# Editing a minibinder against a Chishuiella S8 peptidase

The target is an S8 family (subtilisin-like) serine peptidase from Chishuiella sp., and the sequence used here may represent just one domain. The site is a patch of strands with adjoining loops and a short stretch of helix. The binder is a 65-residue minibinder with three helices and a strand.

Target sequence: MKKIFILSAIIFGLFSCSTNKKTKEKQLTENKDLNYVKNSLIINYDPEIGNEELLKQIEKYGAKIDYKYENFNSVAITIPENKKLEDAEKFFKNVKGVSLISKNYIMKLD

Starting binder: SELERRLRAAIREARRELRGEEAERVVDGLRMAVAQGLGDEVTLPGEFSPRMRRVLRRLLRRIRQ

Structure prediction before any mutation:
């Protein structure tokens, strides 16, 4: 309603600042309109390479496989509490076949 | 099935409204949401801009109708 339109107007003002001059990671982290699972990552992999090496590295890292989305070429994992999420992101970005890593964000439909 | 037909239509619209990787990330989100059962909350397969989230939400609402 009117509150939604006010947010849209603010977004329009921010479009002039949509260049990469801002620290996107900090803004996403400070923008708390999204919930996410604190110790979880979603890891996408190239289907032509497959996920065999990724699955081995997940176990070696001590992470838990929560679900394998084989139809979408991704895996949801929970990292050990004694490891930082940022370190896990850096580690898995270097694994053969990995194409994208993101936080396990949750979006409400209503 | 009707669900598959609505999903295909939503995928086409996502690709028309968005471009490149943004379109394909939203397409992945549509497929994942359908696979998850179209609940009131969906897990996003990657980082989504506010525009990508608006498109995904709108298209999922159409599929649920």
């Amino acid at each position: 309603m009117k509150k939604i339109f006010i947010l849209s107007a603010i977004i329009f003002g921010l479009f002039s600042c949509s260049t990469n001059k801002k620290t996107k990671e900090k803004q996403l982290t400070e923008n708390k309109d999204l919930n996410y699972v604190k110790n979880s990552l979603i890891i996408n992999y190239d289907p032509e390479i497959g996920n065999e090496e990724l699955l081995k590295q997940i176990e070696k890292y001590g992470a838990k496989i929560d679900y394998k989305y084989e139809n979408f070429n991704s895996v949801a994992i929970t990292i050990p509490e004694n490891k930082k999420l940022e370190d896990a992101e850096k580690f898995f970005k270097n694994v053969k076949g990995v194409s994208l890593i993101s936080k396990n964000y949750i979006m409400k439909l209503d | 099935s009707e669900l598959e037909r609505r999903l295909r239509a939503a995928i086409r619209e996502a690709r028309r409204e968005l471009r490149g990787e943004e379109a394909e990330r939203v397409v992945d989100g549509l497929r994942m949401a359908v696979a998850q059962g179209l609940g009131d909350e969906v897990t996003l397969p990657g980082e989504f801009s506010p525009r990508m989230r608006r498109v995904l939400r709108r298209l999922l609402r159409r599929i649920r109708q």

Every structure and binding outcome here comes from computation, and none has been measured.

At the start, the binder's strand pairs with the target's: binder Asp40, Val42 and Leu44 form backbone hydrogen bonds with target Leu109, Met107 and Tyr105, respectively. The binder's second helix lies against target Tyr69 and Phe72, and its third covers target Met107 and Leu109. Each variant is built on, and compared with, the best design so far, called the current lead.

## Pro45 to Met

This variant is predicted to bind much more strongly than the starting design. Binder Pro45, in the loop just after the strand, has no steady target contact, whereas methionine packs against target Phe72. A long, flexible, nonpolar side chain suits an aromatic surface, which may explain the gain. Met45 is carried forward.

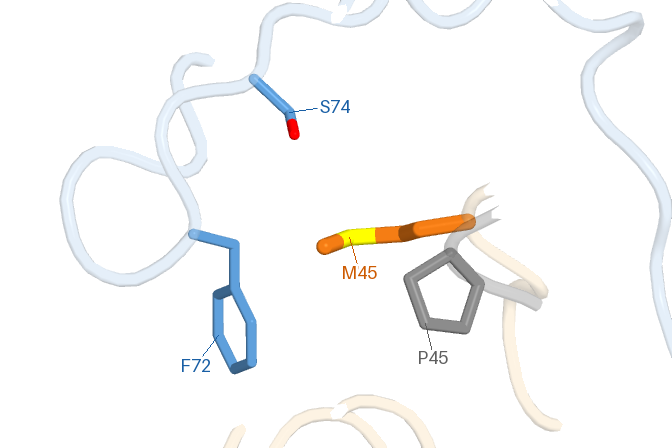
Pro45 to Met beside target Phe72 and Ser74, with the old binder laid onto the new pose, the old side chain gray, the new one orange and target residues blue. In every panel, a dashed line is a polar contact in that particular model; the discussion ignores those that don't recur across predictions.

## Gly29 to Tyr

If the binder takes on Gly29 to Tyr, its engagement with the target is expected to be severely impaired. Gly29, in the second helix, makes no steady contact. Tyrosine only grazes target Phe72, and binder Arg31 loses its packing on that ring. The extra bulk may disturb how the helix sits, and Gly29 stays.

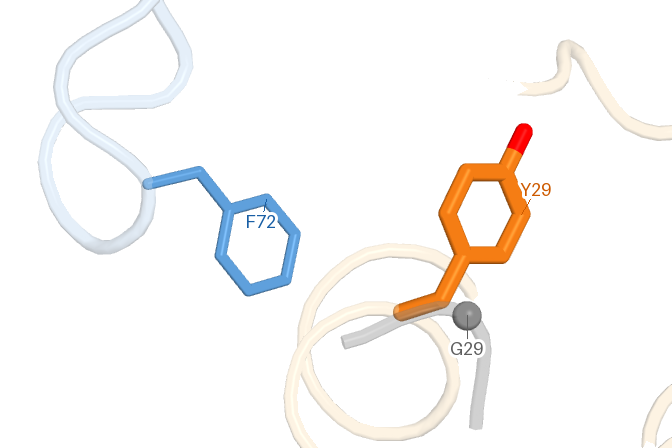
Gly29 to Tyr near target Phe72.

## Val26 to Ala and Asp28 to Ser

Together, these edits appear to disfavor binding in the model. Both lie in the binder's second helix. Position 26 has no steady target contact with either residue, and position 28 just brushes target Phe72 with either. These contacts do not explain the decline, and neither edit can be singled out. The pair is dropped.

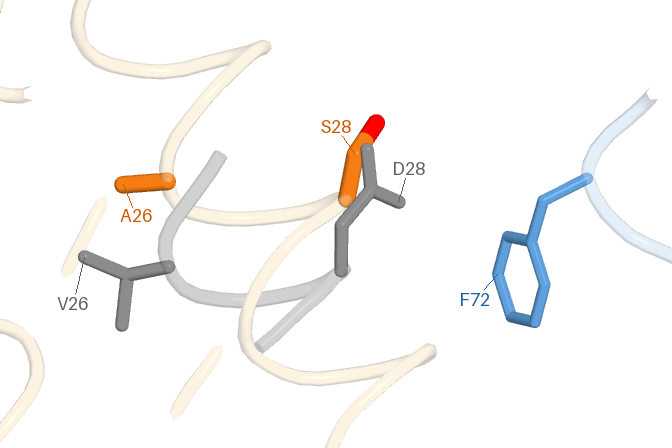
Val26 to Ala and Asp28 to Ser, shown with target Phe72.

## Asp40 to Asn and Glu47 to Arg

This variant is predicted to associate far less readily than the current lead. In the lead, binder Asp40 bonds through its backbone to target Leu109, while binder Glu47 rests on target Glu30 and Asn31. The edits remove negative charge from both loops flanking the binder's strand. No reliable pose emerges, so the cause is unclear, and neither is kept.

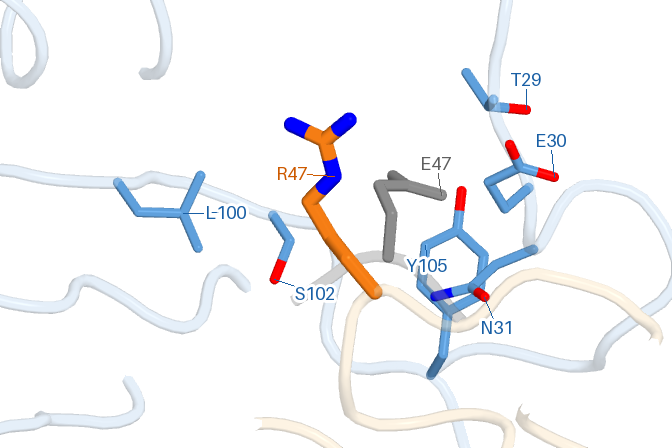
Glu47 to Arg laid onto the earlier pose, near target Glu30, Asn31, Ser102 and Tyr105.

## Thr43 to Val

Predicted affinity falls sharply for this variant. Thr43, in the binder's strand, lightly touches target Ile42, Tyr69 and Asn104 through Ile106. Valine has nearly the same shape but replaces a hydroxyl with a methyl, and the complex can no longer be modelled with confidence. The hydroxyl may matter more than its light contacts suggest, and Thr43 stays.

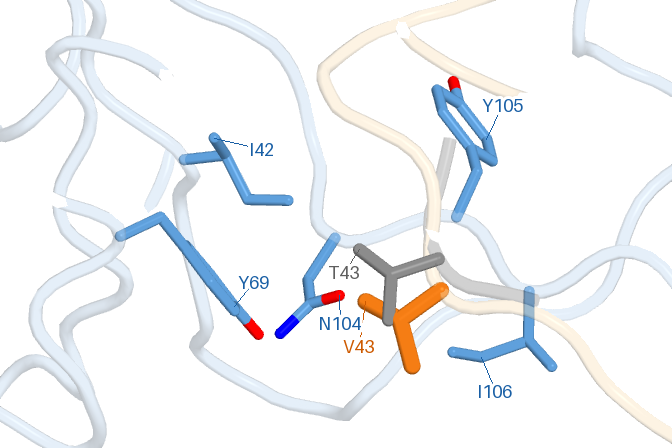
Thr43 to Val laid onto the earlier pose, among target Ile42, Tyr69, Asn104, Tyr105 and Ile106.

## Gly46 to Glu

With this edit, the binder is expected to underperform the current lead by a wide margin. The backbone of binder Gly46 hydrogen-bonds to target Asn31 and Ser102, whereas the variant finds no dependable pose. Glycine allows close approaches and unusual backbone angles, and this loop may need either. The edit is set aside.

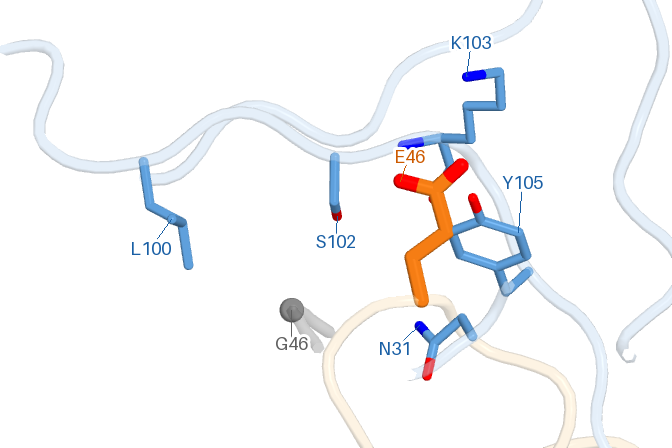
Gly46 to Glu laid onto the earlier pose, near target Asn31, Ser102, Lys103 and Tyr105.

## Arg57 to Lys

This variant is predicted to bind more strongly than the current lead. In the binder's third helix, Arg57 packs on target Met107 and Leu109 and hydrogen-bonds to the backbone of target Lys108. Lysine keeps the Met107 contact but forms a salt bridge with target Asp33, as binder Arg53 also does in this model. The charge is unchanged, so the benefit plausibly comes from placing it beside an acidic partner. Lys57 joins Met45 in the current lead.

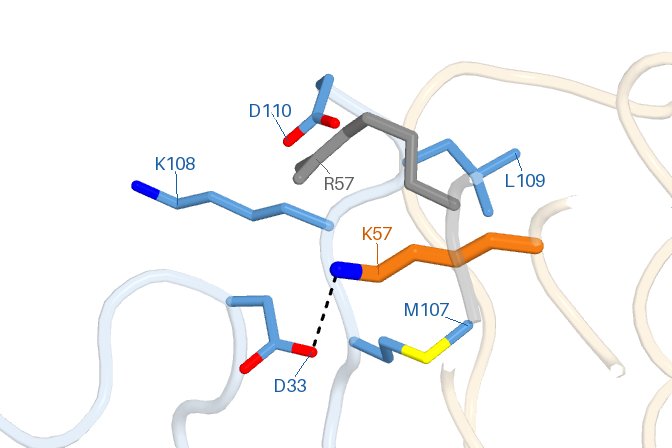
Arg57 to Lys with target Asp33 and Met107 through Asp110.

## Gly29 to Tyr in the Lys57 lead

Adding Tyr29 to this lead is expected to weaken engagement greatly. Where glycine has no steady contact, tyrosine now packs on target Phe72. However, the pose shifts, binder Arg31 leaves that ring, and binder Gly46 loses its bond to target Ser102. The new contact seems to cost more than it gives, and the lead is unchanged.

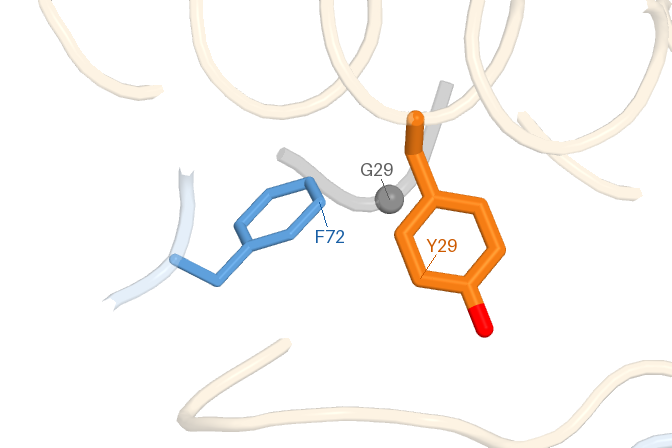
Gly29 to Tyr beside target Phe72.

## Gly46 to Glu in the Lys57 lead

Taken on its own, this edit appears to disfavor binding heavily in the prediction. Binder Gly46 holds a backbone hydrogen bond to target Ser102, and glutamate again leaves the pose uncertain. The repeat supports the idea of a tight spot in the loop, so glycine remains.

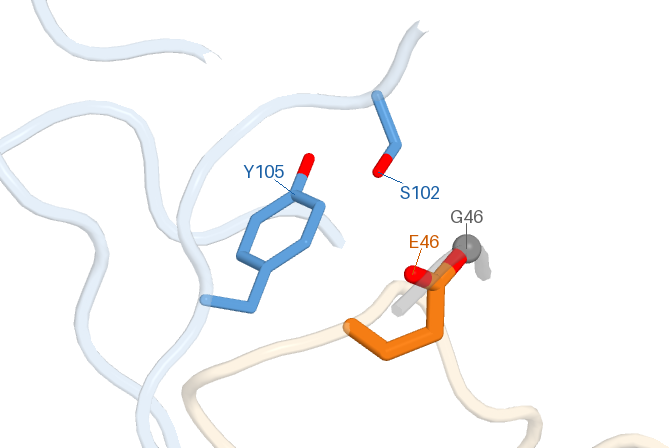
Gly46 to Glu laid onto the earlier pose, beside target Ser102 and Tyr105.

## Leu44 to Lys

The modelled variant associates much less readily than the current lead. Leu44, in the binder's strand, pairs with the backbone of target Tyr105 and packs on target Met107. With lysine there is no trustworthy pose, perhaps because burying a charge against a nonpolar surface is costly. Leu44 is retained.

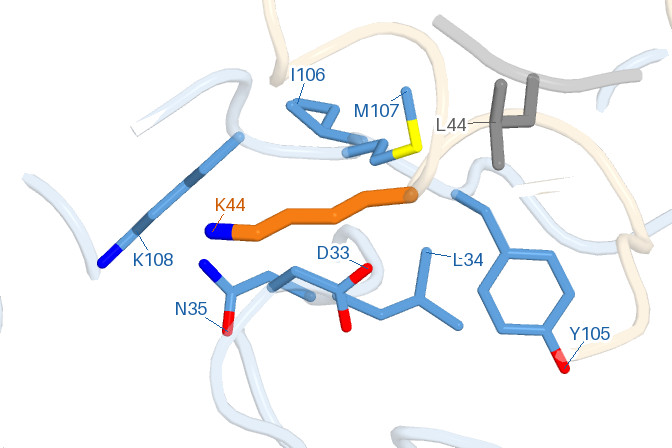
Leu44 to Lys laid onto the earlier pose, near target Leu34, Tyr105 and Met107.

## Gly29 to Tyr and Pro50 to Glu

For this pair, computed affinity drops steeply. Binder Tyr29 again gains packing on target Phe72, while position 50, in the third helix, has no steady contact before or after. Binder Lys57 loses its salt bridge to target Asp33. Tyr29 alone is enough for a large predicted loss, so little can be learned about Glu50. Both are discarded.

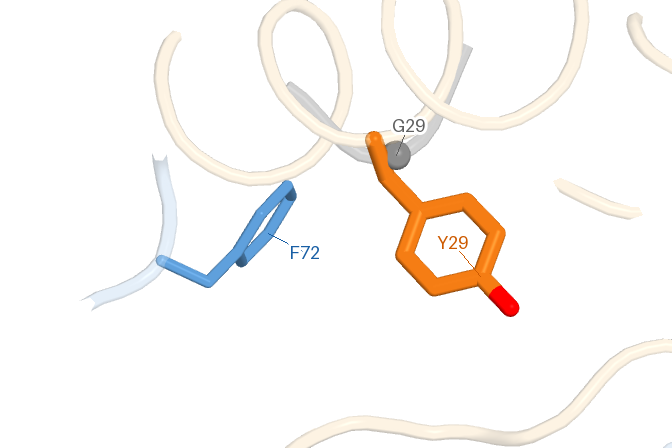
Gly29 to Tyr beside target Phe72, with the old binder laid onto the new pose.

## Arg53 to Met

This binder is predicted to underperform the current lead. Arg53, in the third helix, forms a salt bridge with target Asp33 and packs on target Leu34 and Met107. Methionine keeps that packing and adds target Asn31, but cannot pair charges. In this setting the trade seems a poor one, and the lead stands.

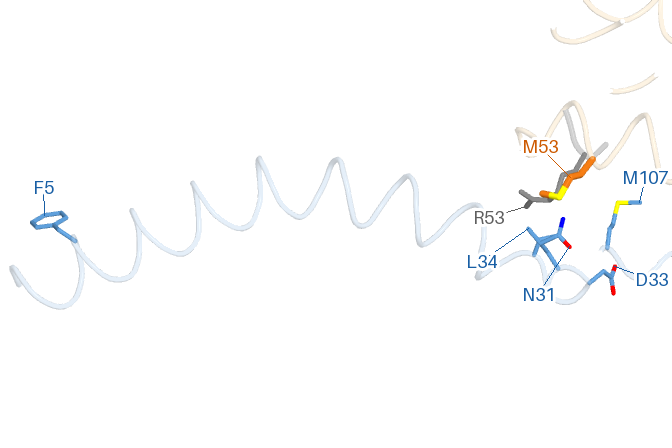
Arg53 to Met among target Asn31, Asp33, Leu34 and Met107.

## Arg53 to Glu

The Glu53 variant is predicted to bind less strongly than the current lead. It exchanges arginine's salt bridge for a hydrogen bond to target Tyr105 and still packs on target Met107. The pose shifts, and binder Lys57 also parts from target Asp33. Repulsion between binder Glu53 and target Asp33 may contribute, and the edit is not kept.

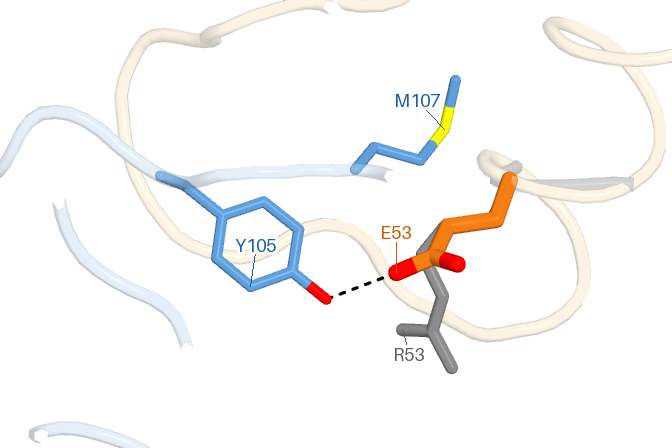
Arg53 to Glu with target Tyr105 and Met107, the old binder laid onto the new pose.

## Gly39 to Ala and Arg61 to Gln

If the binder takes on both edits, its engagement is expected to be impaired. Binder loop position 39 skims target Leu109 either way. In the third helix, Gln61 keeps arginine's hydrogen bond to the backbone of target Leu109 but loses the salt bridge to target Asp110. The bridge from binder Lys57 to target Asp33 also disappears. Lost charge pairing may contribute, though neither edit is isolated, and the lead stays as it is.

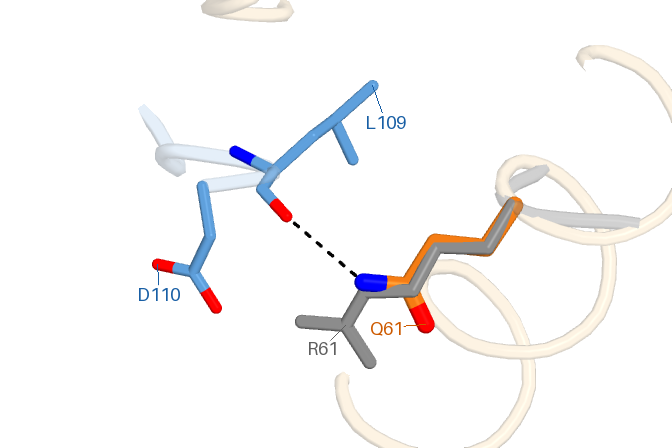
Arg61 to Gln beside target Leu109 and Asp110, with the old binder laid onto the new pose.

## Phe48 to Pro

Taken on its own, this edit appears to be binding-neutral in the model. Binder loop residue Phe48 has no steady target contact, whereas proline packs on target Leu34, and binder Met45 extends to target Tyr69 and Ser74. Meanwhile, binder Arg61 and Arg64 lose contacts at the target's Leu109 end. Gains and losses may cancel, and the lead is unchanged.

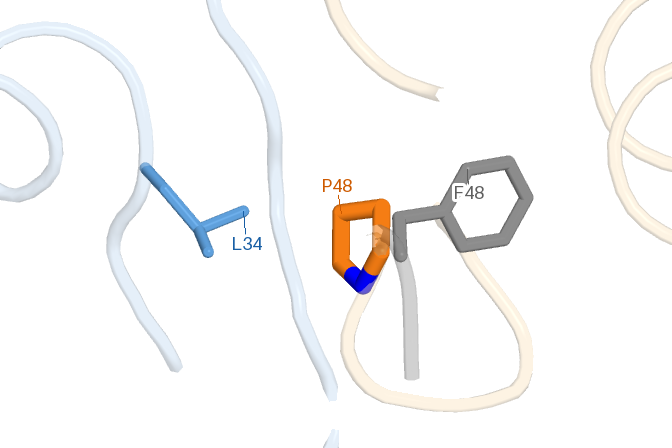
Phe48 to Pro beside target Leu34, with the old binder laid onto the new pose.

## Phe48 to Pro and Arg53 to Met

This variant is predicted to associate more readily than the current lead. Binder Pro48 again gains target Leu34, and binder Met53 gives up arginine's salt bridge while packing on target Asp33, Leu34 and Met107. Binder Lys57 still supplies a charge for target Asp33.

Separately, one edit is neutral and the other unfavorable in the predictions, so the gain belongs to the combination. Proline may set the loop so that both side chains form a continuous nonpolar cover over target Leu34. Both are carried forward.

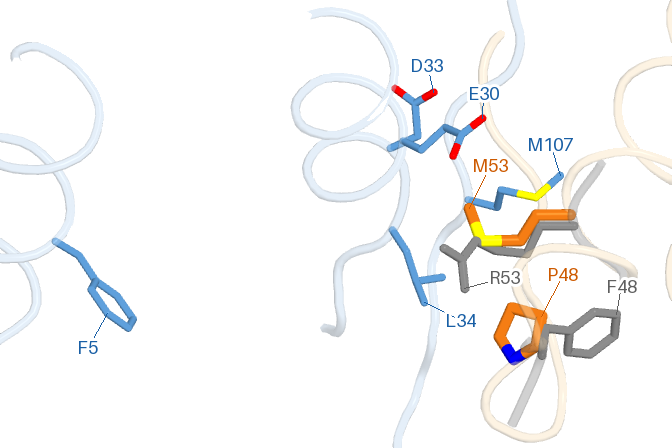
Phe48 to Pro and Arg53 to Met near target Asp33, Leu34 and Met107.

## Gln36 to Glu

Predicted affinity stays about level. Gln36, in the binder's second helix, only brushes target Tyr69, and glutamate has no steady contact. A position this peripheral can apparently accept a charge. With no clear gain, Gln36 remains.

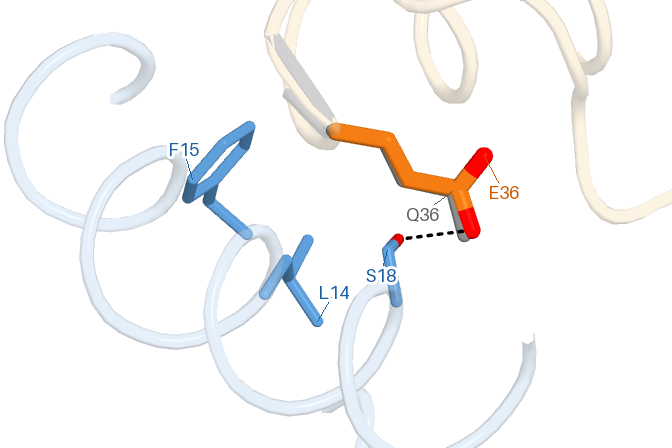
Gln36 to Glu with target Leu14, Phe15 and Ser18, the old binder laid onto the new pose.

## Thr43 to Val in the Pro48, Met53 lead

This binder is expected to fall far short of the current lead. Valine keeps most of threonine's light contacts, apart from target Tyr69, and binder Met45 loses target Ser74. Such small changes do not explain so large a drop, though the hydroxyl is again a candidate. Thr43 is kept.

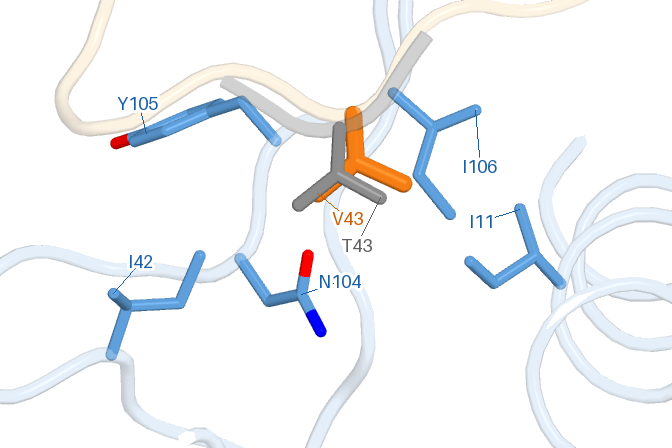
Thr43 to Val near target Ile42 and Asn104 through Ile106, with the old binder laid onto the new pose.

## Asp28 to Ser

This variant is predicted to bind about as strongly as the current lead, which stays in place. Either residue at binder position 28 only grazes target Phe72. This points to Val26 to Ala as the cause of the earlier paired loss, although the leads differ and that edit is never tested alone.

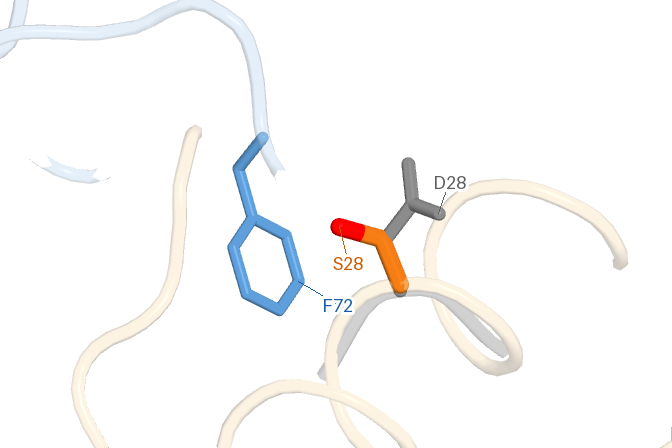
Asp28 to Ser near target Phe72.

## The best design

The best design carries Pro45 to Met, Phe48 to Pro, Arg53 to Met and Arg57 to Lys. It has a confidently modelled interface and is predicted to bind far better than the start.

Final binder: SELERRLRAAIREARRELRGEEAERVVDGLRMAVAQGLGDEVTLMGEPSPRMMRVLKRLLRRIRQ

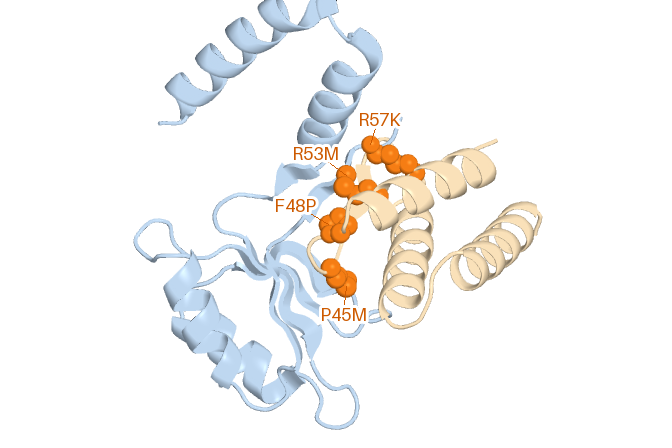
The final complex, with the target pale blue, the binder pale orange and side chains that differ from the start as orange spheres.

## What this target wants from a binder

The predictions favor a binder strand that pairs, through positions 40, 42 and 44, with target Leu109, Met107 and Tyr105. Around it, nonpolar binder residues Val42, Leu44, Leu56 and Leu60 cover target Met107 and Leu109. Binder Met45 supplies a flexible nonpolar side chain for target Ile42, Tyr69, Phe72 and Ser74, with binder Arg31 and Met32 also packing on that aromatic patch.

At target Leu34, the models prefer binder Pro48 and Met53 together, with binder Lys57 offering a positive charge to target Asp33. They also favor keeping threonine at binder position 43 and glycine at 29 and 46, while Ser28 and Glu36 are tolerated.

They disfavor tyrosine at binder position 29, valine at 43, lysine at 44, glutamate at 46 or 53, and Met53 without Pro48. An added contact appears to help only when it fits with the rest of the interface.